# Fitting a minibinder to a DUF3768 domain

A phenylalanine on one of the target's helices is the landmark of this site, surrounded by hydrophobic and aromatic side chains from the binder's strands. The target is a DUF3768 domain-containing protein from Sphingomonadaceae, and the binder is a 94-residue minibinder. All structures and outcomes here come from computation, not from experiment.

Target sequence: MSGPCRGAGARKPVAGLLLCRFDPAGAQTCCAPARRSLLKDPDRRGLSKNTGSYIMPDQNASPAPASDRIATIARLNDALRQNLTLPGHNRVVMTIGVQELIGDVSLFRNFHAQAELLRTIRDYDDFGPDVDPHGERDFGRFEFRGAALYWKIDYYDRTLDFGSPDPADSQVTTRVLTILLTSEY

Starting binder: MFISFNDLSEEMREVVAEAIADLYRIIRELGLPVSIDVYPVAASENDSLIVYVITDDDTDEFLIIVDEEDGKYSYSIYRIVDDKLELLGERAVE

This is the structural model for those sequences.
């Protein structure tokens, strides 16, 4: 009993392998709208409430210092940005405008363009106070092939329905890194 | 459409890992730099996967094509030279 959409491997000759029409086999994480902008509550960043008094045992009541939380968030963001082909439970999304900039993915010269794009984001290091005022390392602007692009990370819960309850905790967060043209922002 | 290794089934990821190991052996035998970046770039309508490979210095490019038929996998490894594919090896996966 064959599964749906499988077992039917029609082969092109080696010399003709440049042209396959592609539809990922139902695994289109980039199909999620890039617009689950659920971080409207400024208190949700690095949420941990200190609900106890100072007399309570420190092990359970004390939130991490704010600078430690921001450093943790930045480290988790760097880990995603620097490993875009292996995002684990996180997601990477590329808008249609960026896909058009790379070109038809059935041609291997366009594979190289995608590799260059991902390497540019991996190596991004322009985190000045004007572009990263909160130190989270969650956003960047860069140029690629004559176009201006952004990459950005948004923090969602694990079901991608709401904003993350704690962006410093990867067990309750799905990070979504979106690559987009600045004109699409 | 962007594809990551998360979009592959667990079985497909294992086949790709085997193909990459084979590619490392081939690269070493060719005397090329073994530092590579690996990109899954497309899945065809016919359940083929294309994996693009480039060395860190951007001088050498490879293509791995993985096919599945009736629950059995195979892969082919090519070198890309001047926009042409040169077959380096192929294997049916047990």
């Amino acid at each position: 009993m064959s599964g749906p959409c499988r077992g039917a491997g029609a082969r092109k000759p080696v010399a003709g392998l440049l042209l396959c029409r592609f539809d990922p086999a139902g695994a289109q994480t980039c199909c999620a709208p890039a617009r689950r902008s659920l971080l409207k509550d400024p208190d949700r960043r690095g949420l941990s409430k200190n609900t106890g008094s100072y007399i309570m045992p420190d092990q359970n009541a004390s939130p991490a210092p704010a600078s430690d939380r921001i450093a943790t968030i930045a480290r988790l963001n760097d880990a995603l940005r620097q490993n875009l082909t292996l995002p684990g439970h996180n997601r990477v999304v590329m808008t249609i405008g960026v896909q058009e900039l790379i070109g038809d993915v059935s041609l291997f010269r366009n594979f190289h363009a995608q590799a260059e794009l991902l390497r540019t984001i991996r190596d991004y290091d322009d985190f000045g106070p004007d572009v990263d005022p909160h130190g989270e390392r969650d956003f960047g602007r860069f140029e690629f092939r004559g176009a201006a692009l952004y990459w950005k990370i948004d923090y969602y819960d694990r079901t991608l329905d709401f904003g993350s309850p704690d962006p410093a905790d990867s067990q309750v967060t799905t990070r979504v890194l979106t690559i987009l043209l600045t004109s699409e922002y | 459409m962007f594809i990551s290794f998360n979009d592959l089934s667990e079985e497909m990821r294992e086949v790709v890992a085997e193909a990459i190991a084979d590619l490392y052996r081939i690269i070493r035998e060719l005397g090329l730099p073994v530092s590579i970046d690996v990109y899954p770039v497309a899945a065809s309508e016919n359940d083929s996967l294309i994996v693009y490979v480039i060395t860190d210095d951007d001088t050498d490019e490879f293509l791995i094509i993985v096919d599945e038929e009736d629950g059995k996998y195979s892969y082919s490894i090519y070198r890309i030279v001047d926009d042409k594919l040169e077959l380096l090896g192929e294997r049916a996966v047990e």

That phenylalanine is the target's Phe111, ringed by the binder's Val41, Ile50, Tyr52 and Leu63. Nearby, the binder's Asp37, Asp56 and Asp58 form salt bridges with target Arg119, while its N-terminal loop runs past target Thr85, Pro87 and Gly88. Each mutant is made from the best design so far and compared with it, and every mutation is in the binder.

## The N-terminal loop and first strand

What does F5M do to the interaction with the target? It is predicted to loosen it, so the starting design stays. The binder's Phe5 rests against target Thr85, and their backbones share a hydrogen bond. Methionine keeps that bond, but its side chain lies against target Leu86 instead, and the binder adopts a different pose. A flat, rigid ring may hold this loop in place better than a flexible chain does.

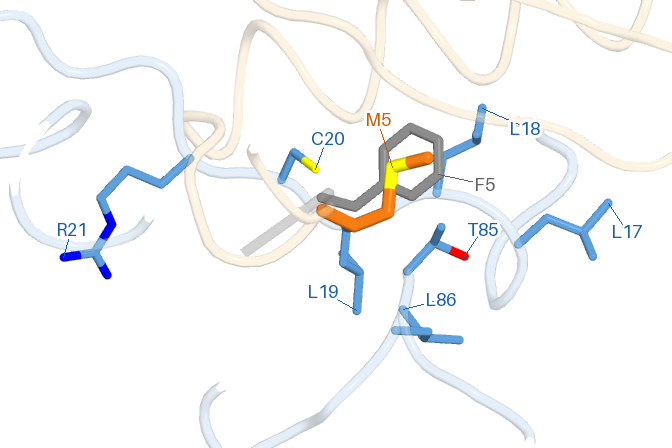
F5M near target Thr85 and Leu86, with the old side chain in gray, the new one in orange and target residues in blue. Throughout, dashed lines are the polar contacts of just the one model drawn; the discussion ignores those that don't recur across predictions.

Which binds the target more strongly, the A43I mutant or the best design so far? The mutant appears stronger in the prediction, and Ile43 is carried forward. Neither alanine nor isoleucine at this position in the binder's first strand makes a steady contact with the target here, although the pose shifts. The contacts therefore do not explain the gain. Isoleucine branches close to the backbone and suits strands well, so it may help by steadying the binder itself.

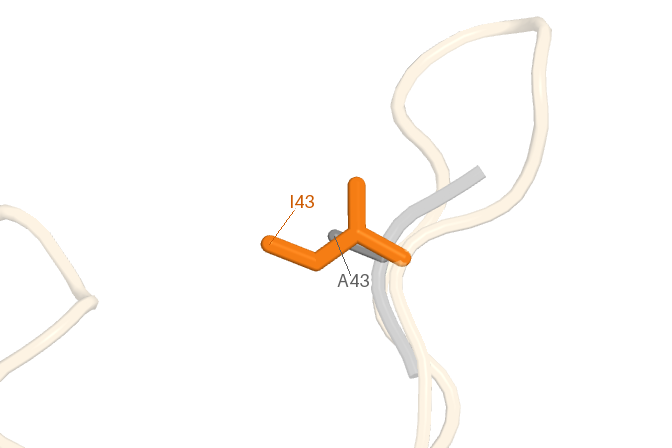
A43I, with no target residue close enough to be drawn.

Does P40A render the binder less effective at binding the target? Yes, it is predicted to be far less effective, and proline stays. Pro40, in the binder's first strand, sits against target Thr85. With alanine, no reliable placement of the binder emerges, so there are no new contacts to compare. Proline both offers a small nonpolar surface and restricts the backbone, and either property could matter here.

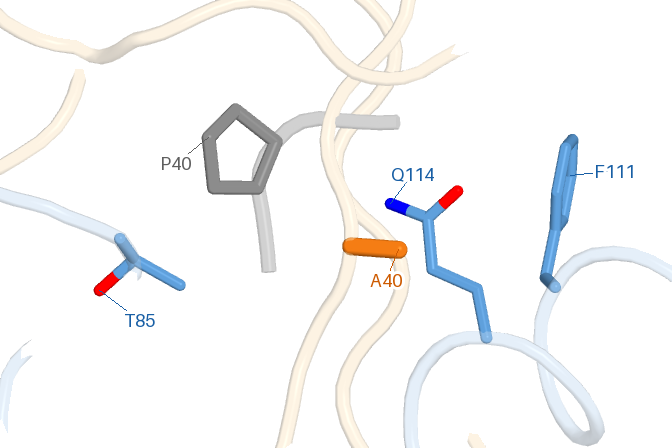
P40A beside target Thr85, Phe111 and Gln114.

## The strands facing the target helix

Is the I54E mutant likely to gain or lose affinity for the target? It is likely to lose a great deal of predicted affinity, and it is set aside. Ile54, in the binder's second strand, only grazes target His112 and Arg119. Glutamate might seem a natural partner for the arginine, yet the modelled complex becomes too uncertain to read. Binder aspartates already attend Arg119, so another acid may crowd like charges together while removing a hydrophobic side chain that supports the sheet.

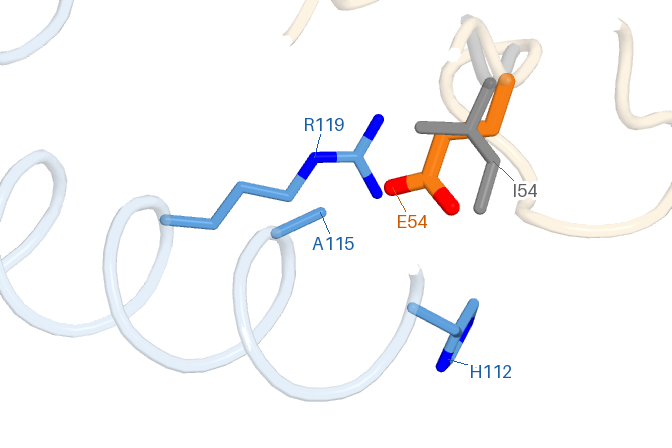
I54E near target His112, Ala115 and Arg119.

Which better describes the V38R mutant, a stronger binder than the best design so far or a weaker one? A much weaker one, according to the prediction, so valine remains. Val38, in the binder's first strand, just brushes target Thr85, and the arginine mutant has no dependable pose. So light a contact hardly explains the loss. A long, charged side chain may disturb the binder's own packing at a position suited to a compact hydrophobic one.

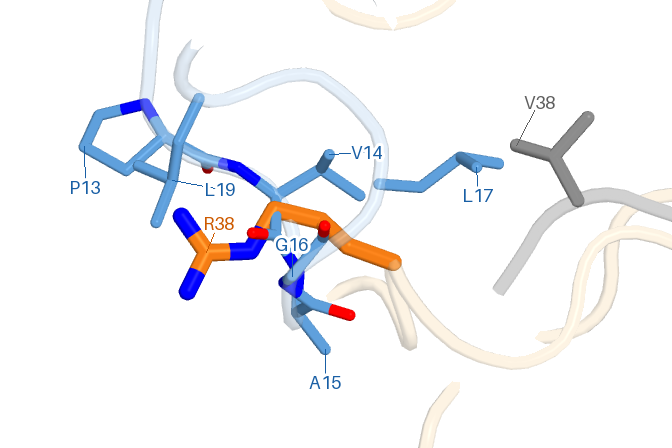
V38R with the target stretch from Pro13 to Leu19.

What does Y52N do to the interaction? It loosens it greatly in the model, and the mutation is dropped. From the binder's second strand, Tyr52 covers target Phe111, His112 and Ala115. With asparagine, the prediction cannot settle on how the proteins meet. A short polar amide is probably unable to replace the broad aromatic surface that tyrosine lays across this helix.

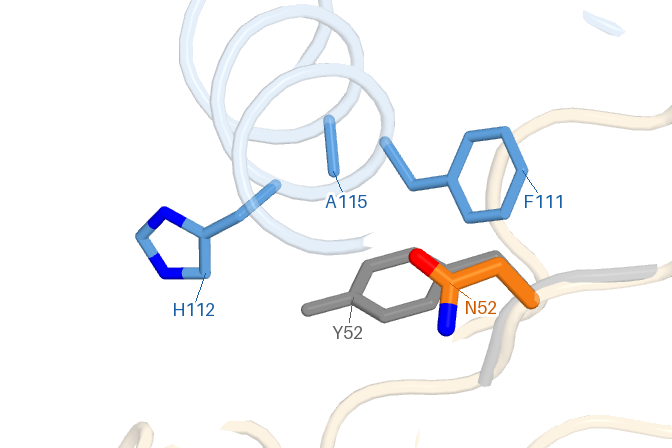
Y52N facing target Phe111, His112 and Ala115.

How does Y52H rank against the best design so far? The existing design is predicted to bind more strongly, and it keeps its tyrosine. The binder's His52 still touches target Phe111, but it no longer reaches His112 or Ala115, and the pose is different. The loss is smaller than with asparagine. Together, the two mutants suggest that a ring preserves part of the fit, while the larger tyrosine is needed to span the patch.

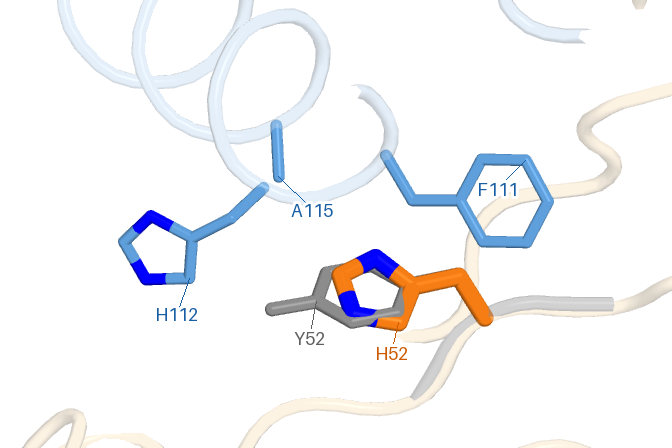
Y52H beside target Phe111, His112 and Ala115.

Does Y39W render the binder less effective? Yes, its predicted binding falls sharply, so Tyr39 is retained. This tyrosine in the binder's first strand lies between Thr85 on a target loop and Ala115 and Leu118 on the target helix. Tryptophan yields no trustworthy arrangement of the complex. Its double ring may be too wide for that space, in which case shape matters as much as aromatic character.

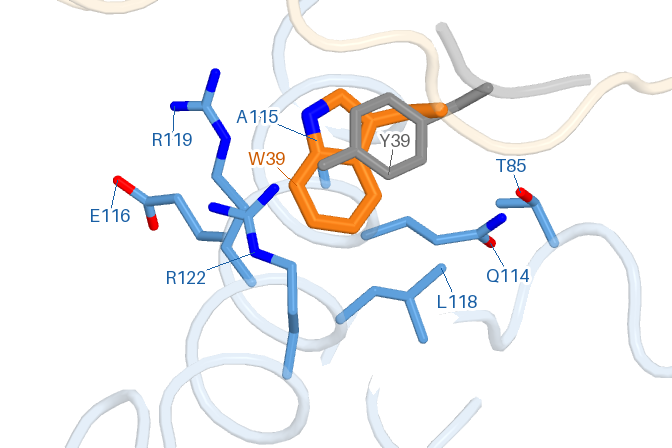
Y39W among target Thr85, Ala115, Leu118 and Arg119.

Is the I36L mutant likely to gain or lose affinity? Likely neither, as predicted affinity holds about level, and Ile36 stays. Neither side chain at this position in the binder's first strand has a lasting contact with the target. The pose shifts and the salt bridge from binder Asp56 to target Arg119 disappears, without a clear cost. That particular bridge may be dispensable while other aspartates serve the same arginine.

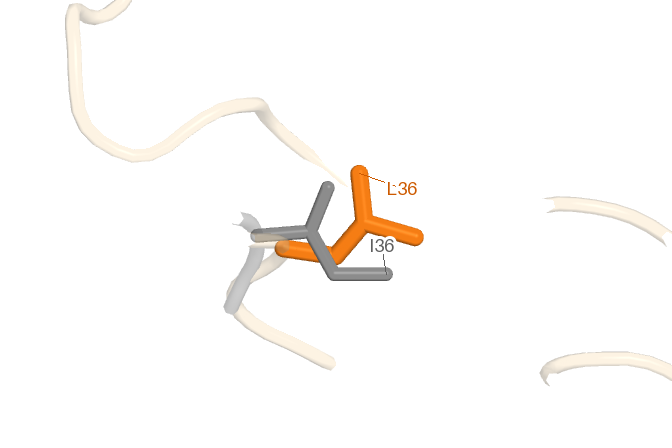
I36L, with no target residue near enough to appear.

## The binder's helix and the surrounding contacts

Is the R13Y mutant a stronger binder than the best design so far, or a weaker one? It is modelled as stronger, and Tyr13 joins Ile43 in the design. Arg13, on the binder's first helix, has no steady partner on the target. Tyrosine nestles against target Arg35, Leu38 and Leu39 and hydrogen-bonds to the backbone of Arg36 and Leu38.

As the pose shifts, binder Phe5 also meets target Leu39, and the backbones of binder Phe5 and Leu8 gain hydrogen bonds to target Arg35. Tyrosine plausibly suits this patch because its ring can cover leucines while its hydroxyl can bond to backbone. The original arginine may also have been unwelcome near the target's own positive charges.

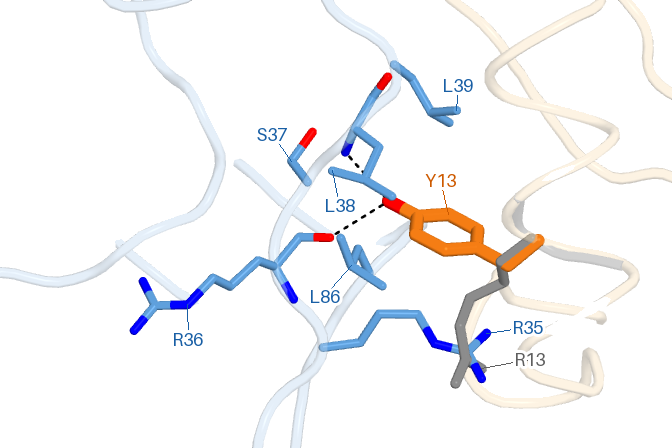
R13Y against target Arg35, Arg36, Leu38 and Leu39.

What does L63F do to the interaction? It is expected to loosen it, so leucine is kept. Both side chains reach from the binder's third strand to target Phe111. With phenylalanine, binder Asp83 gains a salt bridge to target Arg109, but binder Leu85 loses touch with target Phe108. The bulkier ring may upset the close fit around the target's phenylalanines, at a cost the new bridge does not repay.

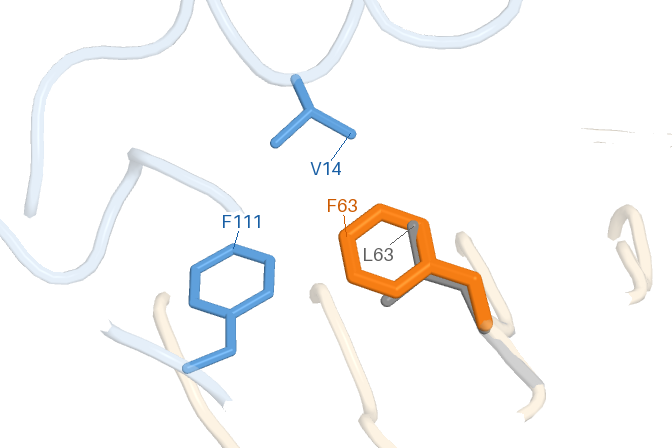
L63F next to target Phe111 and Val14.

Which ranks higher for binding, the S4T mutant or the best design so far? The mutant is predicted to be stronger, and Thr4 is carried forward with Tyr13 and Ile43. In the binder's N-terminal loop, serine and threonine both lie against target Thr85 and Pro87. The pose shifts, and binder Phe2 gains a contact with target Gln114. Threonine's extra methyl group may fill the space more snugly or steady the loop, helping to seat Phe2.

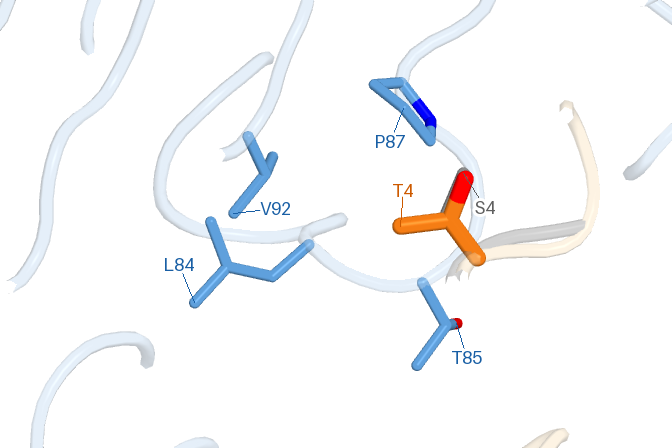
S4T beside target Leu84, Thr85, Pro87 and Val92.

Does P40A render the binder less effective now that Thr4, Tyr13 and Ile43 are present? Yes, predicted binding is again far weaker, and Pro40 remains. This time a shifted pose can be examined, in which binder Ala40 touches target Phe111 and Ala115 rather than Thr85. Binder Phe5 picks up target Leu86, but Phe5 and Tyr13 both lose target Leu39, and binder Ala17 loses target Leu38. Since alanine fares badly in both settings, proline probably helps set the strand's position, with consequences well beyond its own contact.

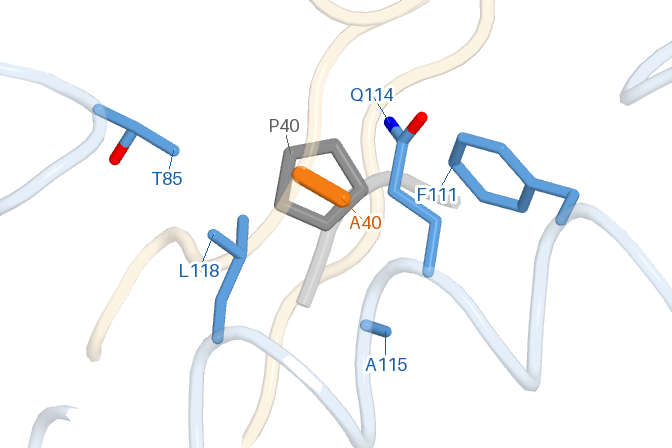
P40A among target Thr85, Phe111, Ala115 and Leu118.

## The edge around target Phe108

Is the D83W mutant likely to gain or lose affinity? Computed affinity stays about the same, so the mutation is not adopted. Asp83, in a binder loop, touches target Phe108 and by now forms a salt bridge with Arg109. Tryptophan gives up the bridge and leans against both residues. In the shifted pose, binder Asp37 rests against target Arg119 and binder Leu63 reaches Phe108, while binder Ile43 loses a contact it has acquired with target Phe22. These exchanges seem to balance out.

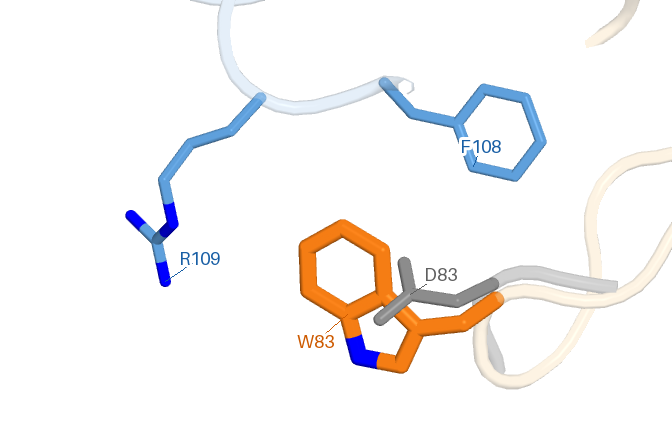
D83W beside target Phe108 and Arg109.

Is the I80M mutant better described as a stronger binder or a weaker one? Neither, since it is predicted to bind equivalently, and Ile80 stays. From the binder's fourth strand, isoleucine and methionine both contact target Phe108. Binder Leu63 again gains Phe108, and Ile43 again loses target Phe22. Either hydrophobic side chain appears able to cover the ring.

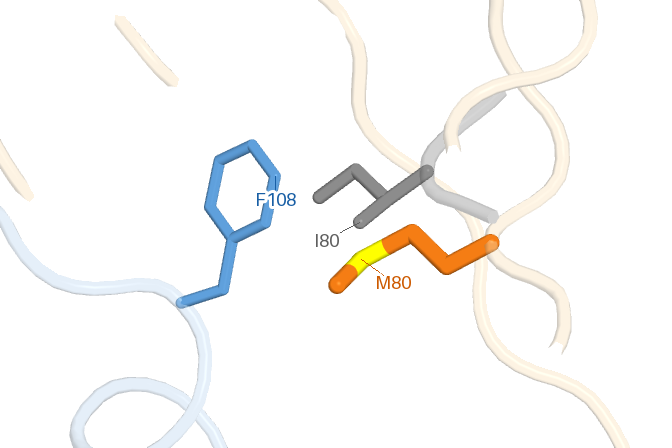
I80M against target Phe108.

## What this target wants

The best design overall combines S4T, R13Y and A43I. It is predicted to bind far better than the starting design, and its interface is modelled with confidence.

Final binder: MFITFNDLSEEMYEVVAEAIADLYRIIRELGLPVSIDVYPVAISENDSLIVYVITDDDTDEFLIIVDEEDGKYSYSIYRIVDDKLELLGERAVE

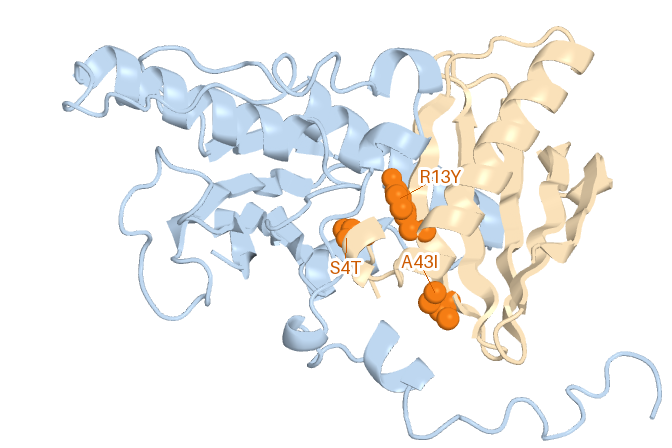
The whole final complex, with the target in pale blue, the binder in pale orange and the side chains that differ from the start as orange spheres.

The predictions favor a closely fitted hydrophobic and aromatic surface along the target helix that carries Phe111. On the binder, that means Tyr39, Tyr52 and Leu63, with Pro40 against target Thr85, Val38 and Ile54 kept hydrophobic, and isoleucine at position 43. Binder aspartates complement target Arg119 and Arg122, although the bridge from Asp56 appears expendable.

They also favor Thr4 and Phe5 along the target's Thr85 loop, and Tyr13 to engage the patch from target Arg35 to Leu39. Binder positions 36, 80 and 83 tolerate the alternatives tried, without benefit. The changes to avoid, on these predictions, are arginine at binder position 38, glutamate at 54, smaller polar residues at 52, bulkier side chains at 39 or 63, methionine at 5 and alanine in place of Pro40.